# Fitting a minibinder to a phage tail assembly chaperone-like protein

A tryptophan sits beside a phenylalanine on one of this target's helices, in a site that also takes in an exposed strand edge and several loops. The target is a phage tail assembly chaperone-like domain-containing protein from a Rhodobiaceae bacterium, and the binder is a 71-residue miniprotein.

Target sequence: MSKTIVNLTNPGKDPVDGDEIEERQGSLTINYTYLKSSETEDDKARFWRDMELKNTDPMASIPDWPNRDKYLAYRTKLRDWPSTSDFPDTKPTL

Starting binder: GHVLGLDAHARRQVRAAVAALLARVGYTGRFRLVASDDPRRAYVELLEPSDLLVEIERLSDRTVRITVYYN

A model of the two together, with the target as the first chain:
Amino acid sequence: MSKTIVNLTNPGKDPVDGDEIEERQGSLTINYTYLKSSETEDDKARFWRDMELKNTDPMASIPDWPNRDKYLAYRTKLRDWPSTSDFPDTKPTL
Amino acid sequence: GHVLGLDAHARRQVRAAVAALLARVGYTGRFRLVASDDPRRAYVELLEPSDLLVEIERLSDRTVRITVYYN
């Protein structure tokens, strides 16, 4: 009937972009990353980069992860991207 | 096959959640859930032009993660 919404990143606070949100409704729990409409291409690109860094955290954190060096190089590209002339138009690739 | 291995009721819940998340970022067009070769994953095909990507992952029997972001 009604849904329950929980901010996992900032409990008890109104969500901001990047917060992890949990909603319970019916038989399923829906988890998502909060995103509001961005006003600039720079903001959109920074959010994408942040998600790419988050999604590759396991690869960087586990010393014997297969092809770990490839992921570390990719993460360096991601971190450096905002200071390059490619930002925000051309995304780094793995 | 059934997207994410979910029954029809659960798929309606997921579809409604996707619609709400897309609306928050200004997309009110049509879309459909698309199964992938990985039964834990699905994507969303947006039927109107958009710079959004939507990814769906089944985390457990009762939990689905939806990620909406700009491409």

At the start, the binder's fourth strand pairs with the target's strand at T29 and N31, and its first helix lies along target L28, I30, Y32, Y34 and L35. Binder Y69 rests against the target's aromatic pair, F47 and W48.

All structures and effects here come from comparing computer-predicted complexes, not from measurement. Each mutant is built on and compared with the parent sequence, the best design up to that point.

## 1. E57Y and L59T

Together, E57Y and L59T are predicted to improve binding greatly. On the binder's third strand, E57 has no stable partner and L59 only grazes target N31. The binder now settles differently: Y57 lies against target E52, N55 and T56 and hydrogen-bonds to E52, while T59 meets target P58. Binder R24 and D38 also gain salt bridges to target D17 and K70.

A tyrosine plausibly suits this acidic stretch of helix better than a glutamate, though the mutations share the credit. Both enter the parent sequence.

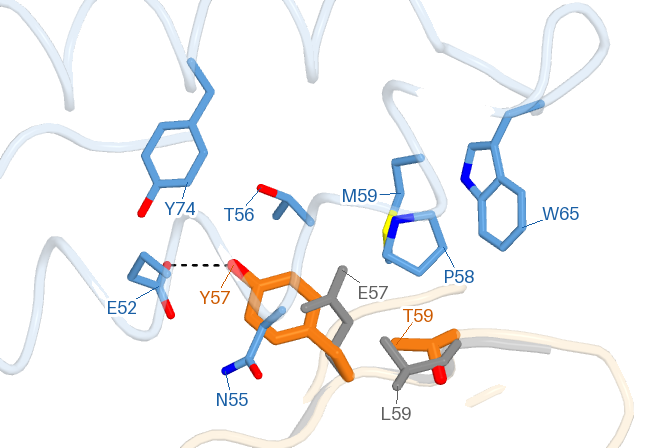
E57Y and L59T near target E52, N55, T56 and P58, with the old binder laid onto the new pose, old side chains gray, new ones orange and target residues blue. Each close-up shows one of several predicted models, with close polar atoms joined by dashes; the description keeps to bonds found in a majority of the models.

## 2. R58K and R62E

Predicted affinity falls sharply with R58K and R62E. The strand lysine loses the arginine's faint contact with target M59 and W65, while loop position 62 keeps its backbone bond to target T29. The larger change is indirect: binder R24 and D38 lose their salt bridges. Either mutation could be responsible, and both are dropped.

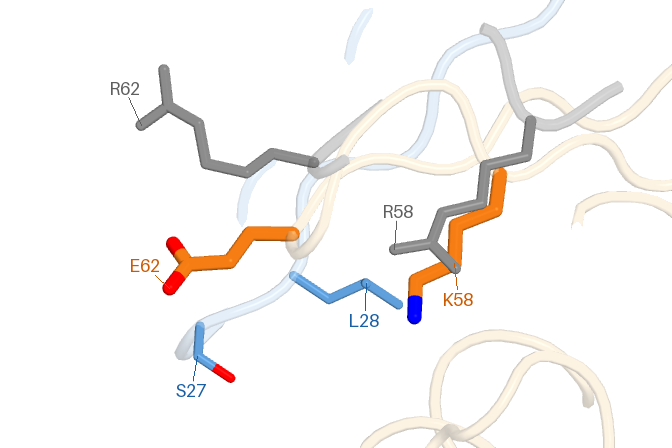
R58K and R62E, with target S27 and L28.

## 3. A17V

The A17V mutant is a better predicted binder. From the binder's helix, alanine touches only target I30, whereas valine reaches Y32 as well. Its extra methyl groups probably fill space between these neighbors on the same face of the strand. V17 joins the parent sequence.

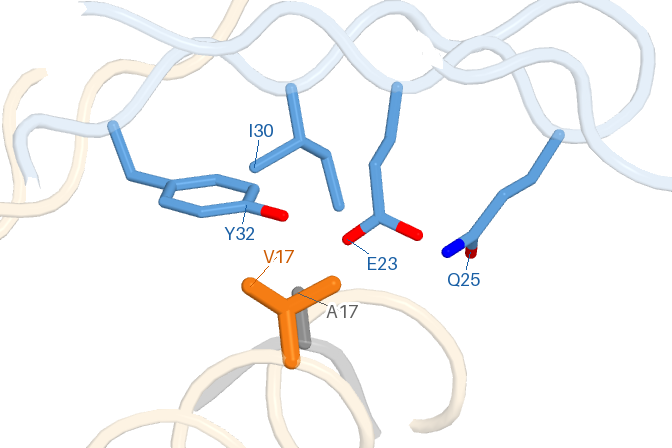
A17V beside target E23, Q25, I30 and Y32.

## 4. R24I

R24I is predicted to impair binding. Further along the helix, the arginine leans on target Y34 and forms a salt bridge with target D17. Isoleucine keeps Y34 and adds L35, but cannot pair with a charge. The extra hydrophobic contact seems a poor trade, and R24 stays.

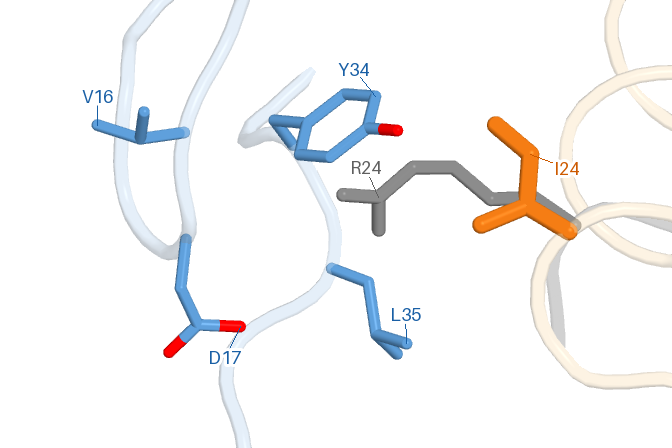
R24I among target V16, D17, Y34 and L35.

## 5. V25F

With V25F, the design is predicted to bind much worse. Either side chain touches target L35, so the ring finds no new partner. Meanwhile, binder L21 loses target Y34 and binder R24 loses its salt bridge, suggesting that the bulk disturbs this end of the helix. Valine is retained.

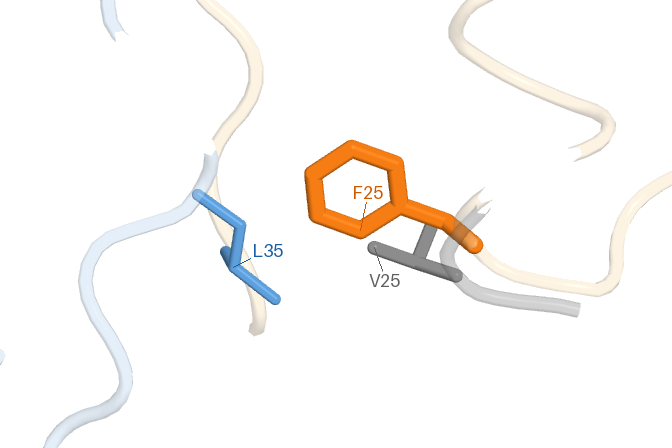
V25F next to target L35.

## 6. Y57N and T59A

Y57N with T59A makes a far poorer predicted binder. Asparagine holds on to target N55 but gives up the tyrosine's contacts with E52, T56 and M59, including the hydrogen bond. Alanine only brushes target P58. Shrinking both side chains probably leaves the third strand with too little grip, so neither change is kept.

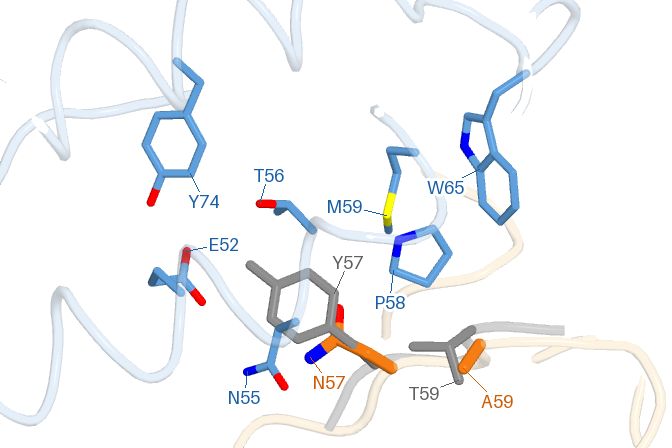
Y57N and T59A facing target E52, N55, T56, P58 and M59.

## 7. R41V and V64Y

Combining R41V and V64Y lowers predicted affinity steeply. On the binder's second strand, R41 pairs with target E52 and touches L94; valine does neither. On the fourth strand, Y64 preserves the backbone pairing and adds contact with target L28, yet binder L21 and R24 lose contacts of their own. Lost reach and added bulk are both possible causes. The parent sequence stands.

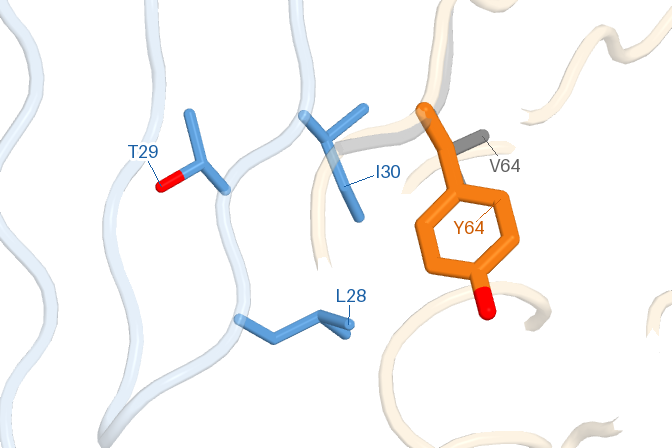
V64Y alongside target L28, T29 and I30.

## 8. L21D and E55D

L21D and E55D together are predicted to weaken binding. The helix leucine spans target Y32 and Y34, but aspartate touches only Y32 and puts a charge against an aromatic surface. On the third strand, the shorter D55 loses the hydrogen bond to target W48 while remaining near the negatively charged target E52. Either could hurt, and both are discarded.

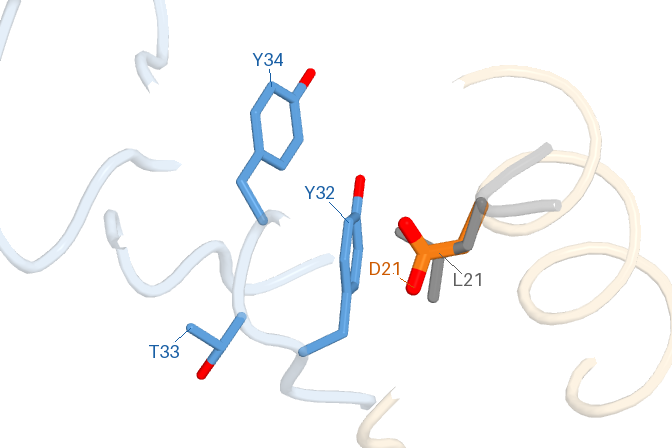
L21D with target Y32, T33 and Y34.

## 9. L21V

L21V alone is predicted to bind far worse. Valine is still hydrophobic, but like aspartate it keeps target Y32 and loses Y34. The position appears to need leucine's reach across both rings, although the contacts don't explain why this mutant fares worse than the previous pair. L21 stays.

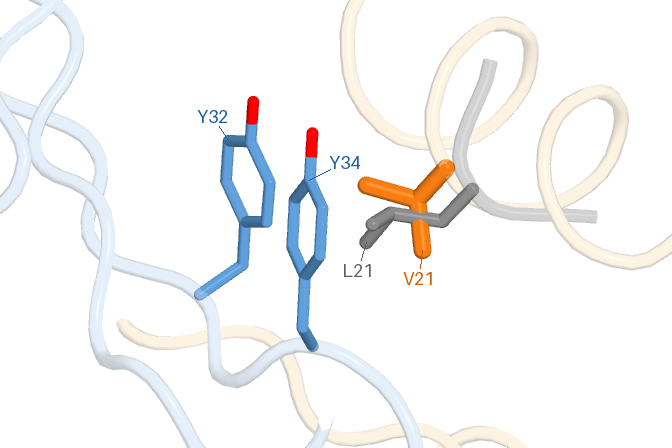
L21V by target Y32 and Y34.

## 10. E55I and R65Y

Predicted affinity is about the same with E55I and R65Y. Isoleucine gives up the hydrogen bond to target W48 but removes a negative charge near E52. On the fourth strand, tyrosine gives up the arginine's salt bridge to target E20 and hydrogen bond to N55, but removes a positive charge near K54 and rests on N31 and N55. Gains and losses may cancel. The pair is not adopted.

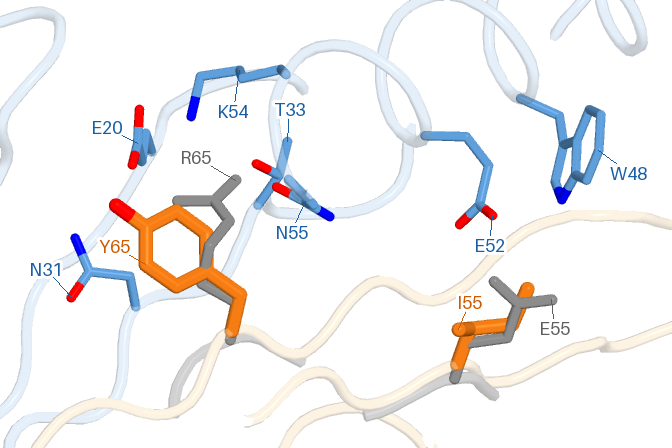
E55I and R65Y amid target E20, N31, W48, E52, K54 and N55.

## 11. R40F

R40F is predicted to improve binding. In this binder loop, arginine lies against target W65, and phenylalanine extends the contact to P66. Tryptophan and proline both offer good surfaces for an aromatic ring, which likely explains the gain. The parent sequence takes on F40.

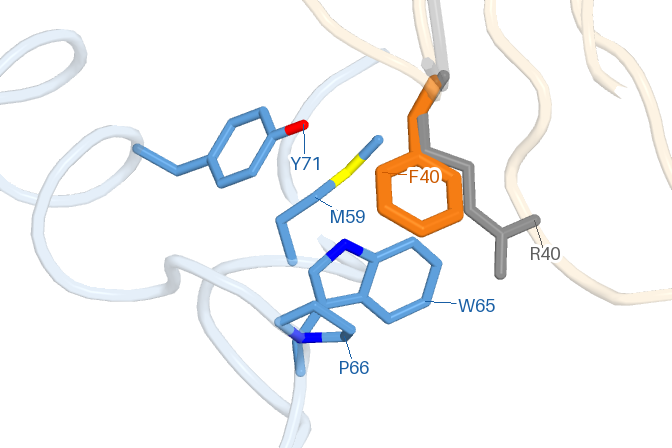
R40F near target M59, W65, P66 and Y71.

## 12. R41M

R41M leaves predicted binding essentially unchanged. In the current parent sequence, binder R41 touches target L94 but no longer shows the salt bridge to E52. Methionine makes only a glancing contact with L94, so the charge appears dispensable here. With nothing gained, R41 remains.

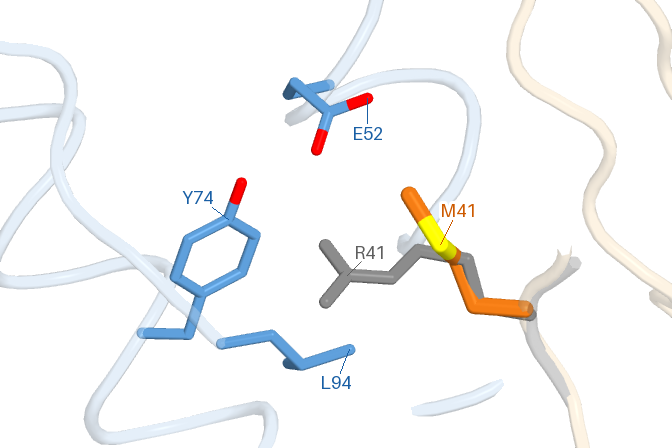
R41M with target E52, Y74 and L94.

## 13. V25A and F40E

The mutant carrying V25A and F40E is a poorer predicted binder. Alanine scarcely reaches target L35, and glutamate keeps target W65 but loses P66. Each mutation thins a hydrophobic contact, so the cost cannot be assigned to just one. Neither is carried forward.

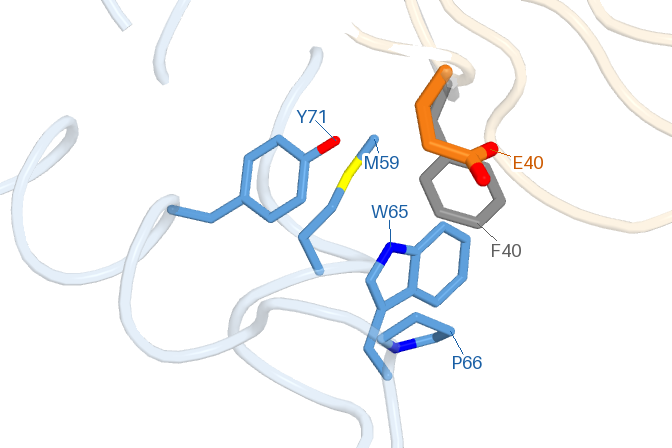
F40E near target M59, W65, P66 and Y71.

## 14. Y57G and V68M

Y57G and V68M are predicted to impair binding severely. Glycine loses all of the tyrosine's hold on target E52, N55 and T56, and binder D38 loses its salt bridge to target K70. On the fourth strand, methionine touches target L35 just as valine does. The missing ring is the likelier cause, though it is not tested alone. Both are set aside.

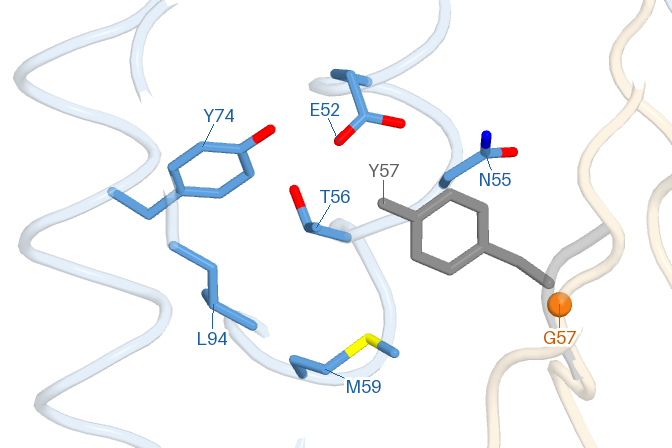
Y57G opposite target E52, N55, T56 and M59.

## 15. R65T

Predicted affinity drops a long way with R65T. Threonine hydrogen-bonds to target N31 but loses the arginine's contacts with E20, K54 and N55, and the binder repositions. Since tyrosine is tolerated here alongside E55I, short reach may matter more than lost charge. R65 is kept.

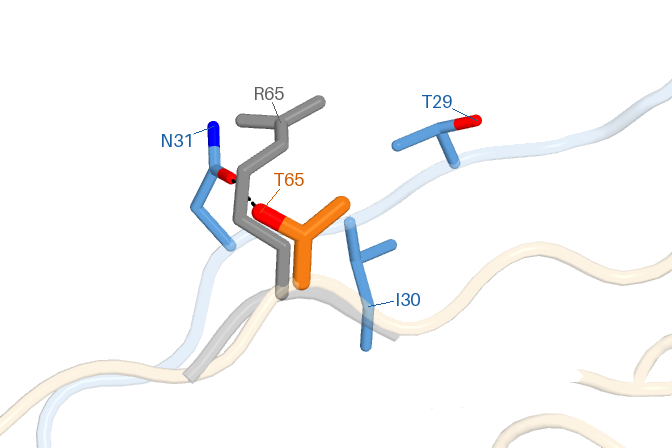
R65T by target T29, I30 and N31, with the old binder laid onto the new pose.

## 16. R65K

The R65K mutant is predicted to bind about as well as the parent sequence. Lysine preserves the salt bridge to target E20 and touches N55, though without the hydrogen bond. Arginine, lysine and tyrosine all reach N55, which supports the idea that length counts. The arginine stays.

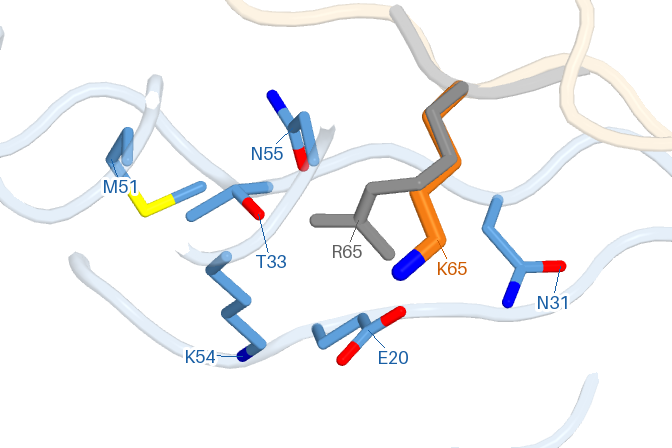
R65K among target E20, N31, K54 and N55.

## 17. V17A

Reverting with V17A gives a poorer predicted binder. Alanine keeps target I30 and loses Y32, mirroring mutant 3. That contact seems to matter with F40 in place too, so valine remains.

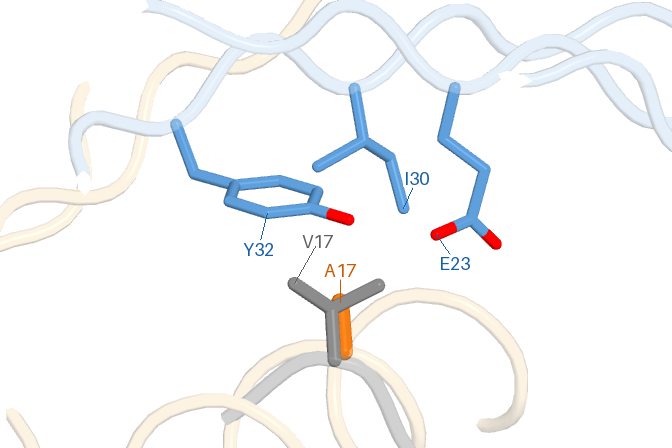
V17A beside target E23, I30 and Y32.

## 18. R24I and Y70E

R24I paired with Y70E is predicted to bind worse. Isoleucine again forfeits the salt bridge to target D17. At the end of the fourth strand, glutamate keeps the tyrosine's contact with target L35 and also touches K44, without forming a salt bridge. R24I lowers predicted affinity on its own, so the effect of Y70E is unclear. Both are rejected.

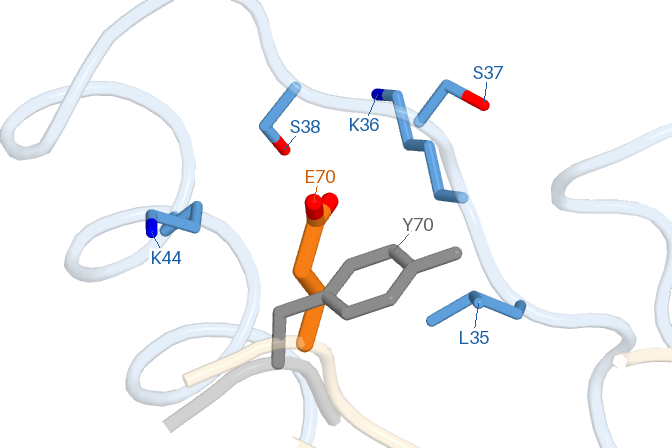
Y70E near target L35, K36 and K44.

## 19. D61E

D61E makes no real difference to predicted affinity. The loop aspartate only skims target L28, and glutamate has no lasting partner, as expected of a position at the fringe of the interface. The parent sequence is unchanged.

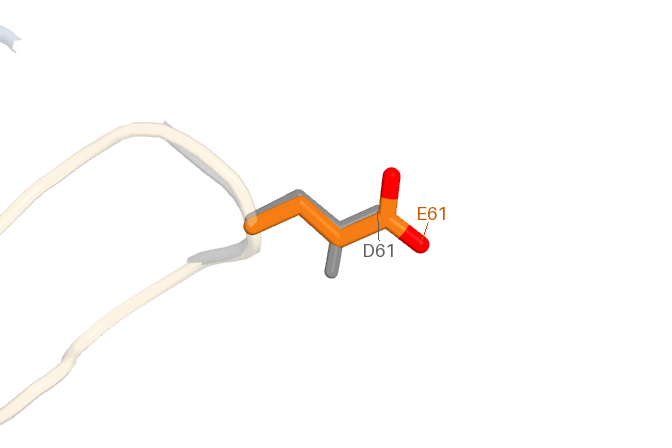
D61E, with no target residue close enough to be drawn.

## What the target wants

The best design is mutant 11, which carries A17V, R40F, E57Y and L59T. Its modelled interface is confident, and it is predicted to bind far better than the start.

Final binder: GHVLGLDAHARRQVRAVVAALLARVGYTGRFRLVASDDPFRAYVELLEPSDLLVEIYRTSDRTVRITVYYN

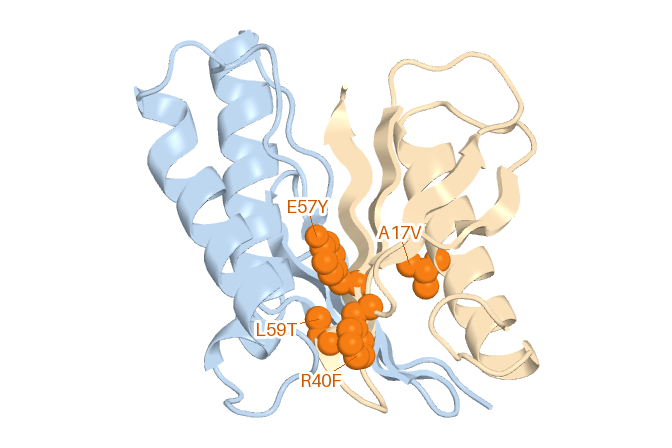
The final complex, with the target pale blue, the binder pale orange and side chains that differ from the start as orange spheres.

The predictions favor a binder that pairs a strand with target T29 and N31 and lays well-fitted hydrophobic side chains alongside. On the helix, that means V17 against target I30 and Y32, L21 across Y32 and Y34, and V25 against L35. Binder R24 adds a positive charge for target D17.

Beyond the helix, they favor an aromatic at binder position 40 for target W65 and P66, and the combination of Y57 and T59 for the stretch from target E52 to P58. Position 65 appears to need a long side chain that reaches target N55, with arginine or lysine also pairing with E20. Binder D38, against target K70 and Y71, and binder Y69, against F47, W48 and M51, belong to the interface but are never mutated.

The predictions argue against shortening binder positions 17, 21 or 65, putting a bulky ring at 25, or removing the charge at 24. Mutants that strip the ring from 57 also fare poorly, though always with a second mutation. Positions 41 and 61 tolerate methionine and glutamate respectively, with no predicted gain.